Mutating a minibinder against a ChrR-like cupin

The target is a ChrR-like cupin domain-containing protein from an unclassified Paraburkholderia: MLIKRQTETEWIEAGVPGVQNAILWGTKQGDGGHLTRFEANARAPRHSHVGAWEQIYVVQGHLKLGGIDIRTGDTVYSQGDDEHDAVAIEETIVLVTHHGGTQPGE

The starting design is an 85-residue minibinder: SLKEKAKELAKELKKLAKRIKKKSNLKSAFANAVFLENDGYFAISMYGHSAKTGRGKWRYLYVDPEKFDKKKIIRIVRREFKKMQ

The site spans target strands bearing Asn21, Ile23, His34 and His98, the loop from Ile12 to Val16, and the tail from Thr102 to Glu106. Structures and outcomes alike come from computation, not experiment. Each variant is made from and compared with the working design, the best one so far.

How is binding affected by R55N+Y62S+I76L? Negatively, the prediction says. In the working design, binder Tyr62 rests on target Gly26, binder Ile76 meets target Pro104, and binder Arg55 grazes target Asp81 and Glu83. The variant cannot be placed reliably, so its contacts cannot show which mutation is responsible.

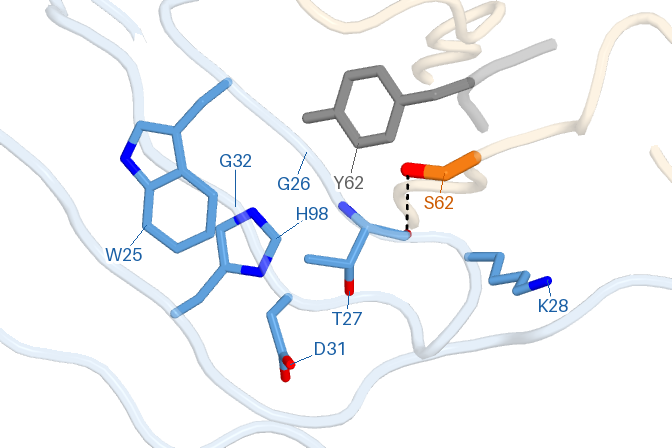
Y62S near target Gly26, Thr27 and His98, with the old side chain gray, the new one orange and target residues blue. Each close-up shows one of several predicted models, with close polar atoms joined by dashes; the description keeps to bonds found in a majority of the models.

What's the likely effect of Y60T? Likely no real change. Binder Tyr60 hydrogen-bonds to target Asn21 and lies against His34 and His98, whereas threonine only brushes the target's tail. New tail contacts from binder Met46 and Arg59 may offset the loss. Tyr60 stays for now.

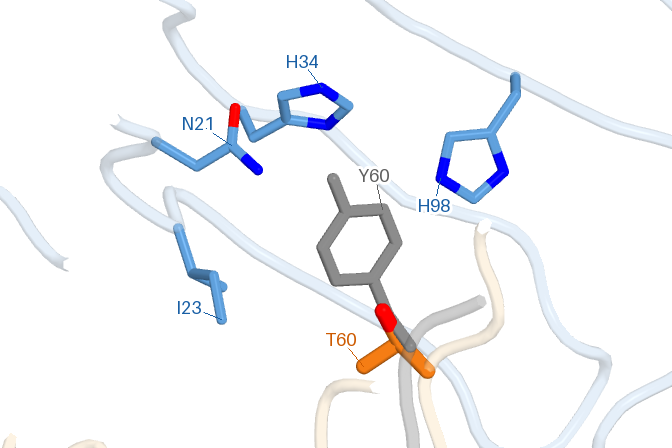
Y60T beside target Asn21, Ile23, His34 and His98.

Is the R55G variant a poorer binder than the working design? No, it is predicted to be equivalent. Binder Arg55 only skims target Asp81 and Glu83, and glycine is just as marginal near target Pro45 and His47, so there seems little to lose. The mutation is not kept.

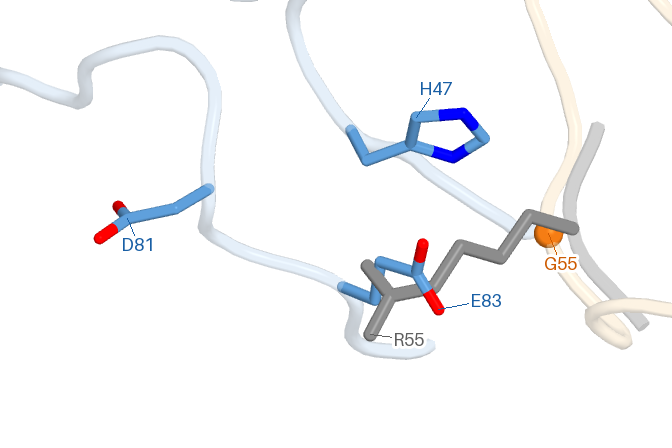
R55G with target His47, Asp81 and Glu83.

Does the L61N+I76T+R79P variant hold on to the target more tightly? Seemingly not; its modelled grip stays similar. Binder Leu61, Ile76 and Arg79 all touch the target's tail, and their replacements largely let go. The binder shifts, and its Asn38 gains a hydrogen bond to the backbone of target Glu8, perhaps in partial compensation. The working design stands.

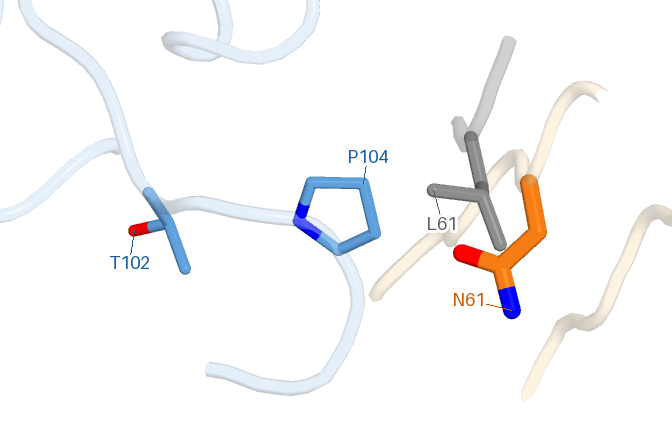
L61N next to target Thr102 and Pro104.

How is predicted binding affected by K83L? It isn't, really. Binder Lys83 hardly reaches target Glu106, and leucine finds no lasting partner, as suits a position at the rim of the interface. Lysine is retained.

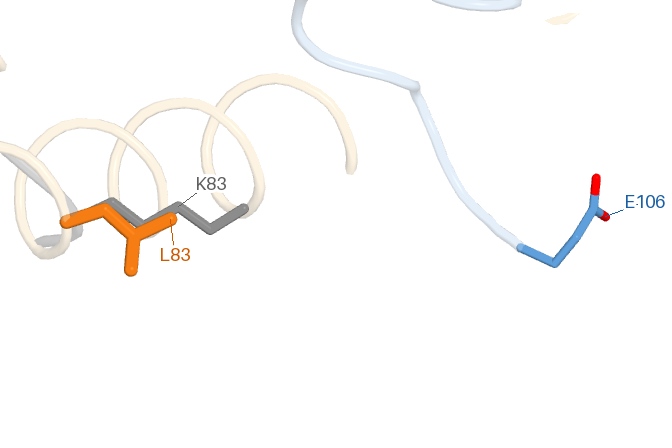
K83L and target Glu106.

What's the likely effect of F30L+N38S+K67Y? Likely a loss in binding. Beforehand, binder Phe30 covers target Glu13, Ala14 and Gly15, binder Asn38 touches target Glu8, and binder Lys67 sits near the like charge of target Lys28. Removing that repulsion might be expected to help, but the variant has no dependable placement and the loss goes unexplained.

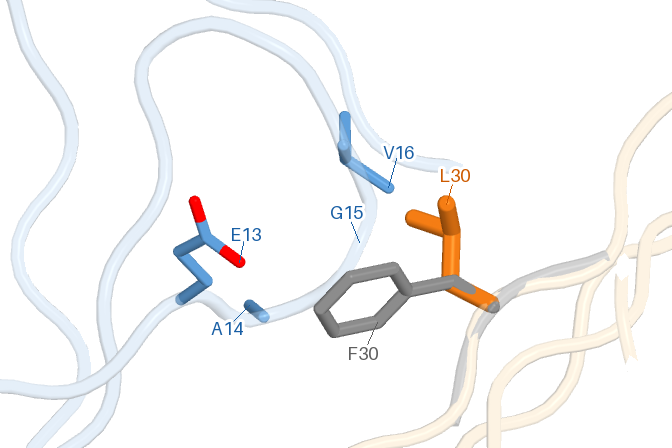
F30L, with the variant overlaid on the earlier design's pose, by target Glu13 through Val16.

Is the F30Y+S45A+K72Q variant a poorer binder? Yes, it is predicted to be poorer. Tyrosine adds a hydroxyl to the ring lying on target Glu13 through Gly15, while binder Ser45 and Lys72 start with only glancing contacts, to target Ile12 and Gly105 respectively. How the variant sits is uncertain, so no single mutation can be blamed.

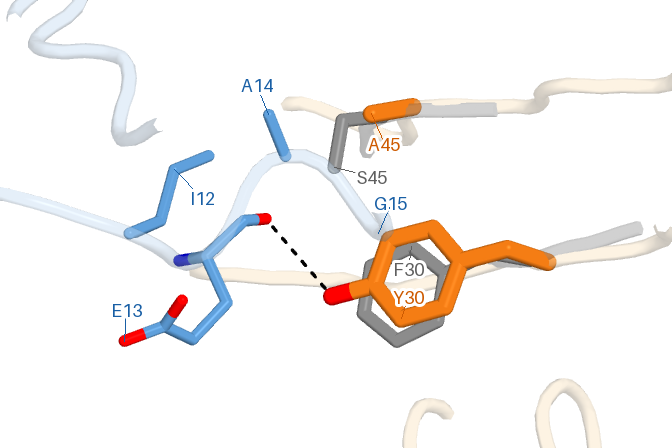
F30Y+S45A alongside target Ile12 through Gly15.

Does the Y60F variant hold on more tightly? Seemingly yes, by the prediction. Losing the hydroxyl removes the hydrogen bond to target Asn21, but the ring keeps target His34 and His98 and adds Ile23. Nearby, binder Gly56 gains a backbone hydrogen bond with target His47. A buried hydroxyl must repay the cost of leaving water, and this one plausibly does not. Y60F enters the working design.

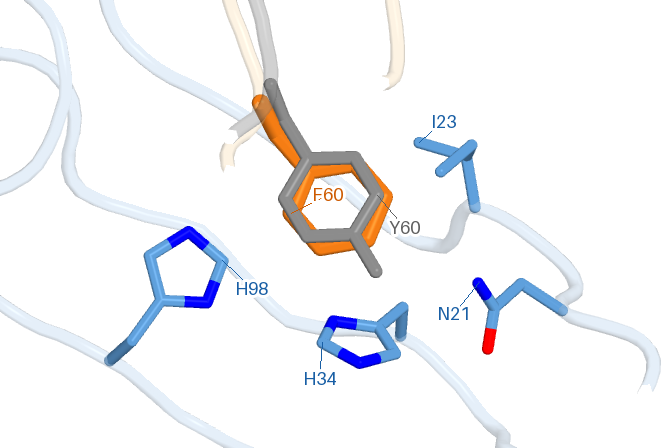
Y60F among target Asn21, Ile23, His34 and His98.

How is binding affected by K14N+T53R+F60T? Very negatively, as computed. The mutations remove binder Lys14, which forms a salt bridge with target Glu13, and the ring resting on target Ile23, His34 and His98; binder Thr53 has no stable contact to lose. No trustworthy arrangement emerges. The ring is a reasonable suspect, though threonine earlier matched tyrosine there, so it may not explain the whole drop.

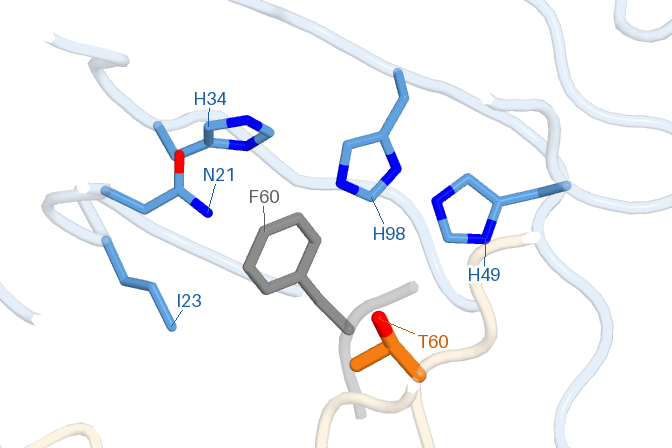
F60T with target Ile23, His34, His49 and His98.

What's the likely effect of F30S+D39T+R59G? Likely no real change. Binder Ser30 and Gly59 keep only faint contacts. At binder position 39, threonine gives up a salt bridge with target Lys4, but escapes the like charge of Glu8 and settles against Leu2 and Trp25. Gains and losses may cancel, and a ring at binder position 30 is apparently dispensable here. None of these mutations is kept.

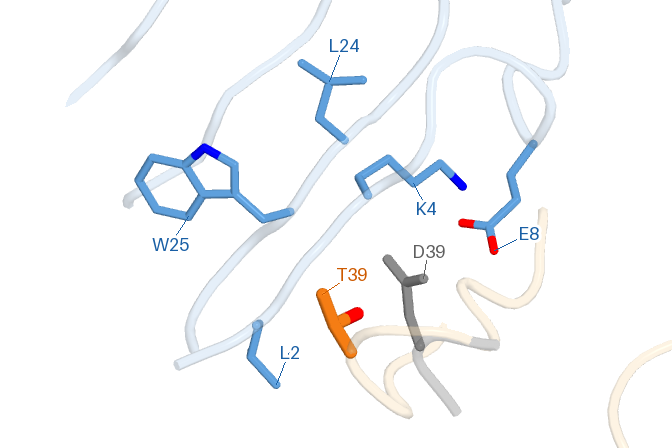
D39T near target Leu2, Lys4, Glu8 and Trp25.

Is the Y41L+K67E+F68Y variant a poorer binder? No, it is predicted to be a far better one. Binder Leu41 trades tyrosine's hydrogen bond to the backbone of target Gly26 for packing against Thr27 and Lys28. Binder Glu67 turns repulsion from target Lys28 into a salt bridge, and binder Tyr68 reaches target Pro104, where phenylalanine had no regular contact. The charge reversal is an appealing explanation, but it is not tested alone. All three are carried forward.

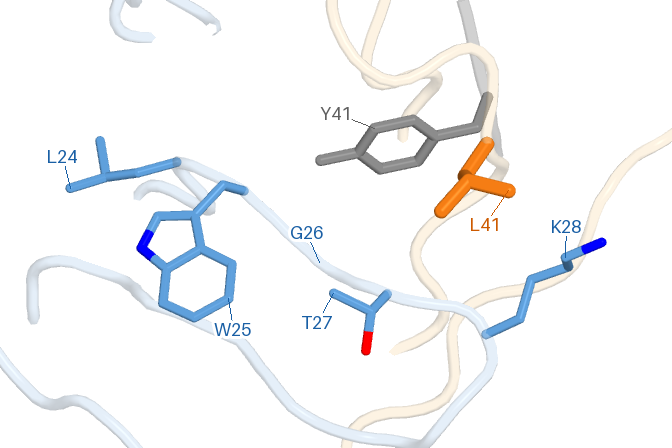
Y41L beside target Leu24 through Lys28.

Does the V34S+L36Y+R55H variant hold on more tightly? Seemingly not; its modelled grip loosens. Binder Ser34 loses valine's contact with target Ile23, and binder Tyr36 keeps Ile23 but exchanges target Trp25 for Glu10. Binder His55 touches target His47, without the salt bridges that Arg55 now makes to target Asp81 and Glu83. Both poorer nonpolar cover and lost charge pairing could contribute.

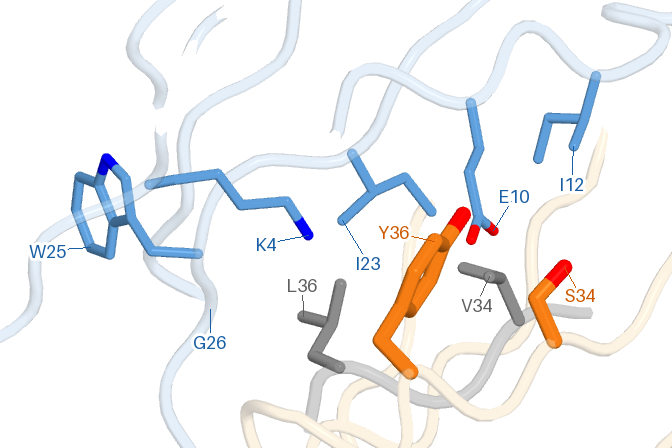
V34S+L36Y with target Glu10, Ile12, Ile23 and Trp25.

How is predicted binding affected by D39F+L41A+S45P? Negatively. Binder Phe39 meets target Leu2 and Trp25 but lacks aspartate's hydrogen bond to the Gly26 backbone. Binder Ala41 falls short of target Thr27 and Lys28, which leucine reaches. Binder Pro45 gains contact with target Ile23, yet proline has no backbone NH and may disturb its own strand.

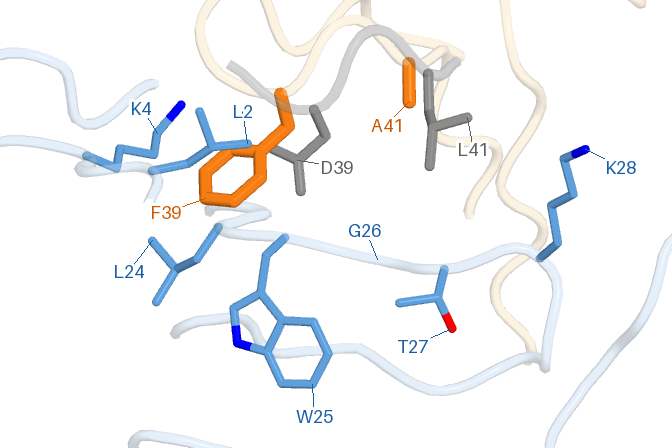
D39F+L41A by target Leu2 and Trp25 through Lys28.

What's the likely effect of S28A+H49Q+R59N? Likely a gain in binding. Where binder Arg59 leans on target His49, asparagine touches target Val50 and hydrogen-bonds to Thr102. Binder Gly56 and Trp58 also gain backbone hydrogen bonds with target Ser48, suggesting closer strand pairing. Binder position 28 still lacks a consistent contact and Gln49 only grazes target Pro45, although neither can be ruled out. All three join the working design.

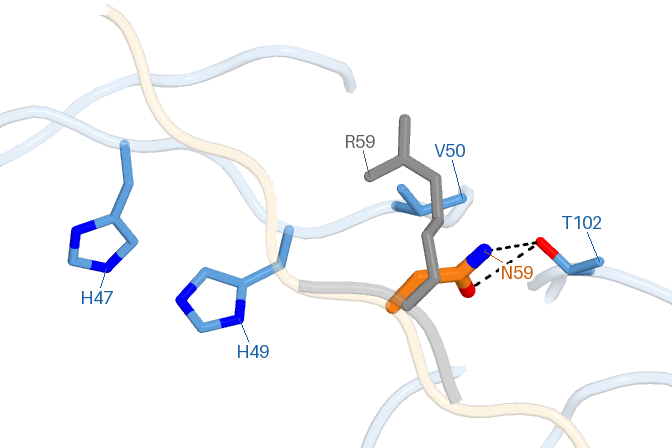
R59N next to target His47, His49, Val50 and Thr102.

Is the L36F+A43G+K57V variant a poorer binder? Yes, it is predicted to be much poorer. Binder Phe36 keeps target Ile23 but loses Trp25, and binder Gly43 nearly gives up alanine's contact with Ile23. Binder position 57 stays peripheral. Binder Val34 and Leu41 lose packing too, so the changes in size may unsettle the whole nonpolar patch.

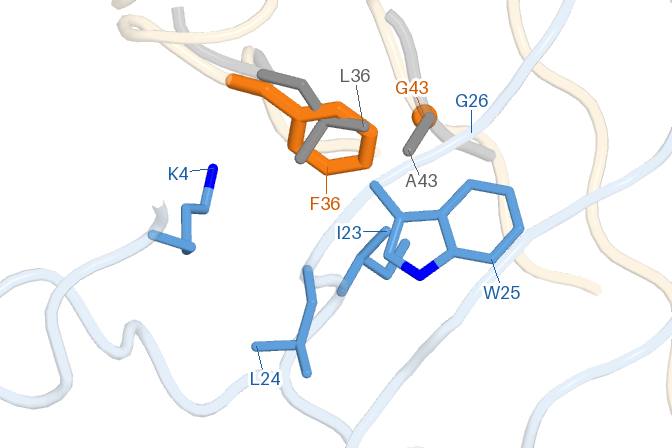
L36F+A43G near target Ile23 through Gly26.

Does the N59W+F60Y+L61F variant hold on more tightly? Seemingly not; its computed grip loosens. Binder Trp59 keeps target Val50 and spreads along the tail, while binder position 61 moves from target Thr102 to Pro104. Binder Tyr60 hydrogen-bonds to target Asn21 and His34 but loses Ile23. That fits the earlier preference for phenylalanine, though the two bulkier neighbours may share the blame.

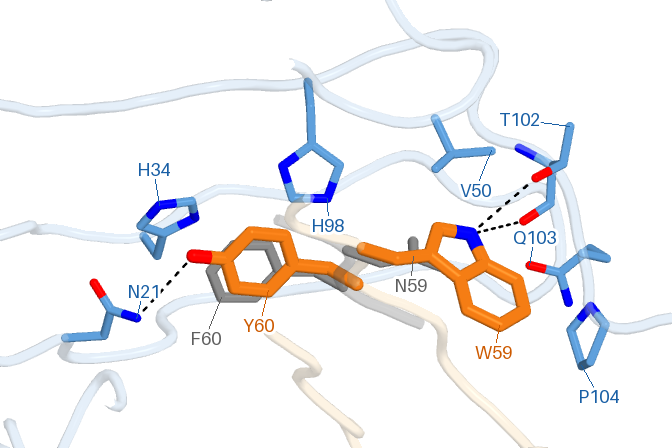
N59W+F60Y among target Asn21, His34, Val50, His98 and Thr102.

How is binding affected by N38W+F60H+K83Y? Negatively, according to the prediction. Binder Trp38 lies on target Leu2 and Lys4, forfeiting asparagine's hydrogen bonds to Glu8 and the Ile3 backbone. The more polar binder His60 keeps target His34 and His98 but loses Asn21 and Ile23. Either change could matter, while binder position 83 stays clear of the target.

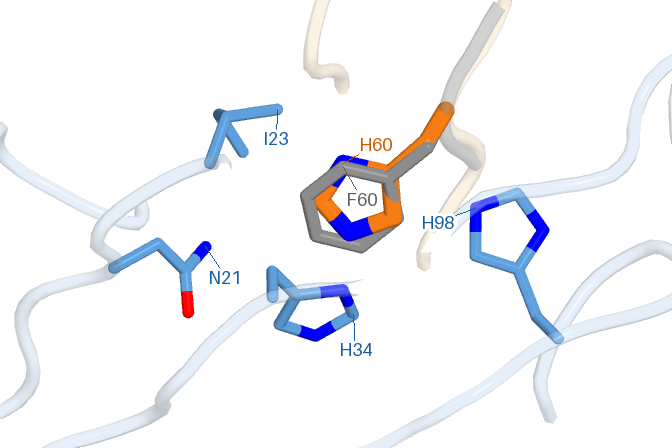
F60H beside target Asn21, Ile23, His34 and His98.

The best design overall carries S28A+Y41L+H49Q+R59N+Y60F+K67E+F68Y, has a confidently modelled interface, and is predicted to bind far better than the start: SLKEKAKELAKELKKLAKRIKKKSNLKAAFANAVFLENDGLFAISMYGQSAKTGRGKWNFLYVDPEEYDKKKIIRIVRREFKKMQ

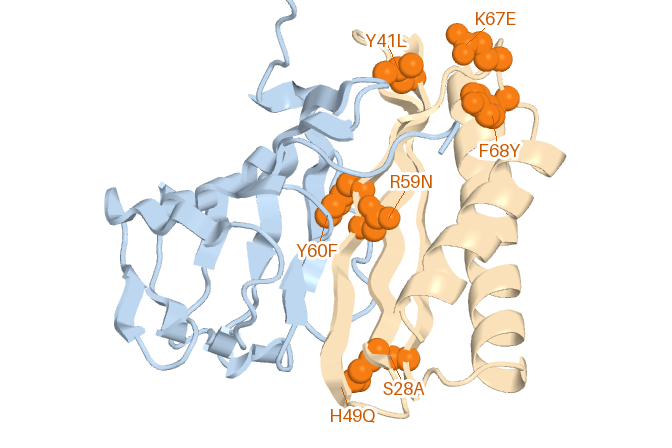
The whole final complex, with the target pale blue, the binder pale orange and side chains that differ from the start as orange spheres.

For this target, the predictions favor a nonpolar ring at binder position 60, against target Ile23, His34 and His98. Phenylalanine there is the only gain traced to a single mutation. They also favor compact nonpolar side chains, binder Val34, Leu36 and Ala43, over the patch formed by target Ile23 and Trp25. Binder Leu41 and an acidic Glu67 beside target Lys28 are favored as a group with binder Tyr68 on target Pro104.

Around this core, the predictions favor short hydrogen-bonding side chains at binder positions 38 and 59, with backbone pairing to target Ser48. Binder positions 55 and 83 tolerate single changes in the starting design. The changes to avoid, on evidence from combined mutations, are polar replacements for binder Phe60, altered size or polarity over target Ile23, trimming binder Leu41 or Tyr62, and a positive charge facing target Lys28.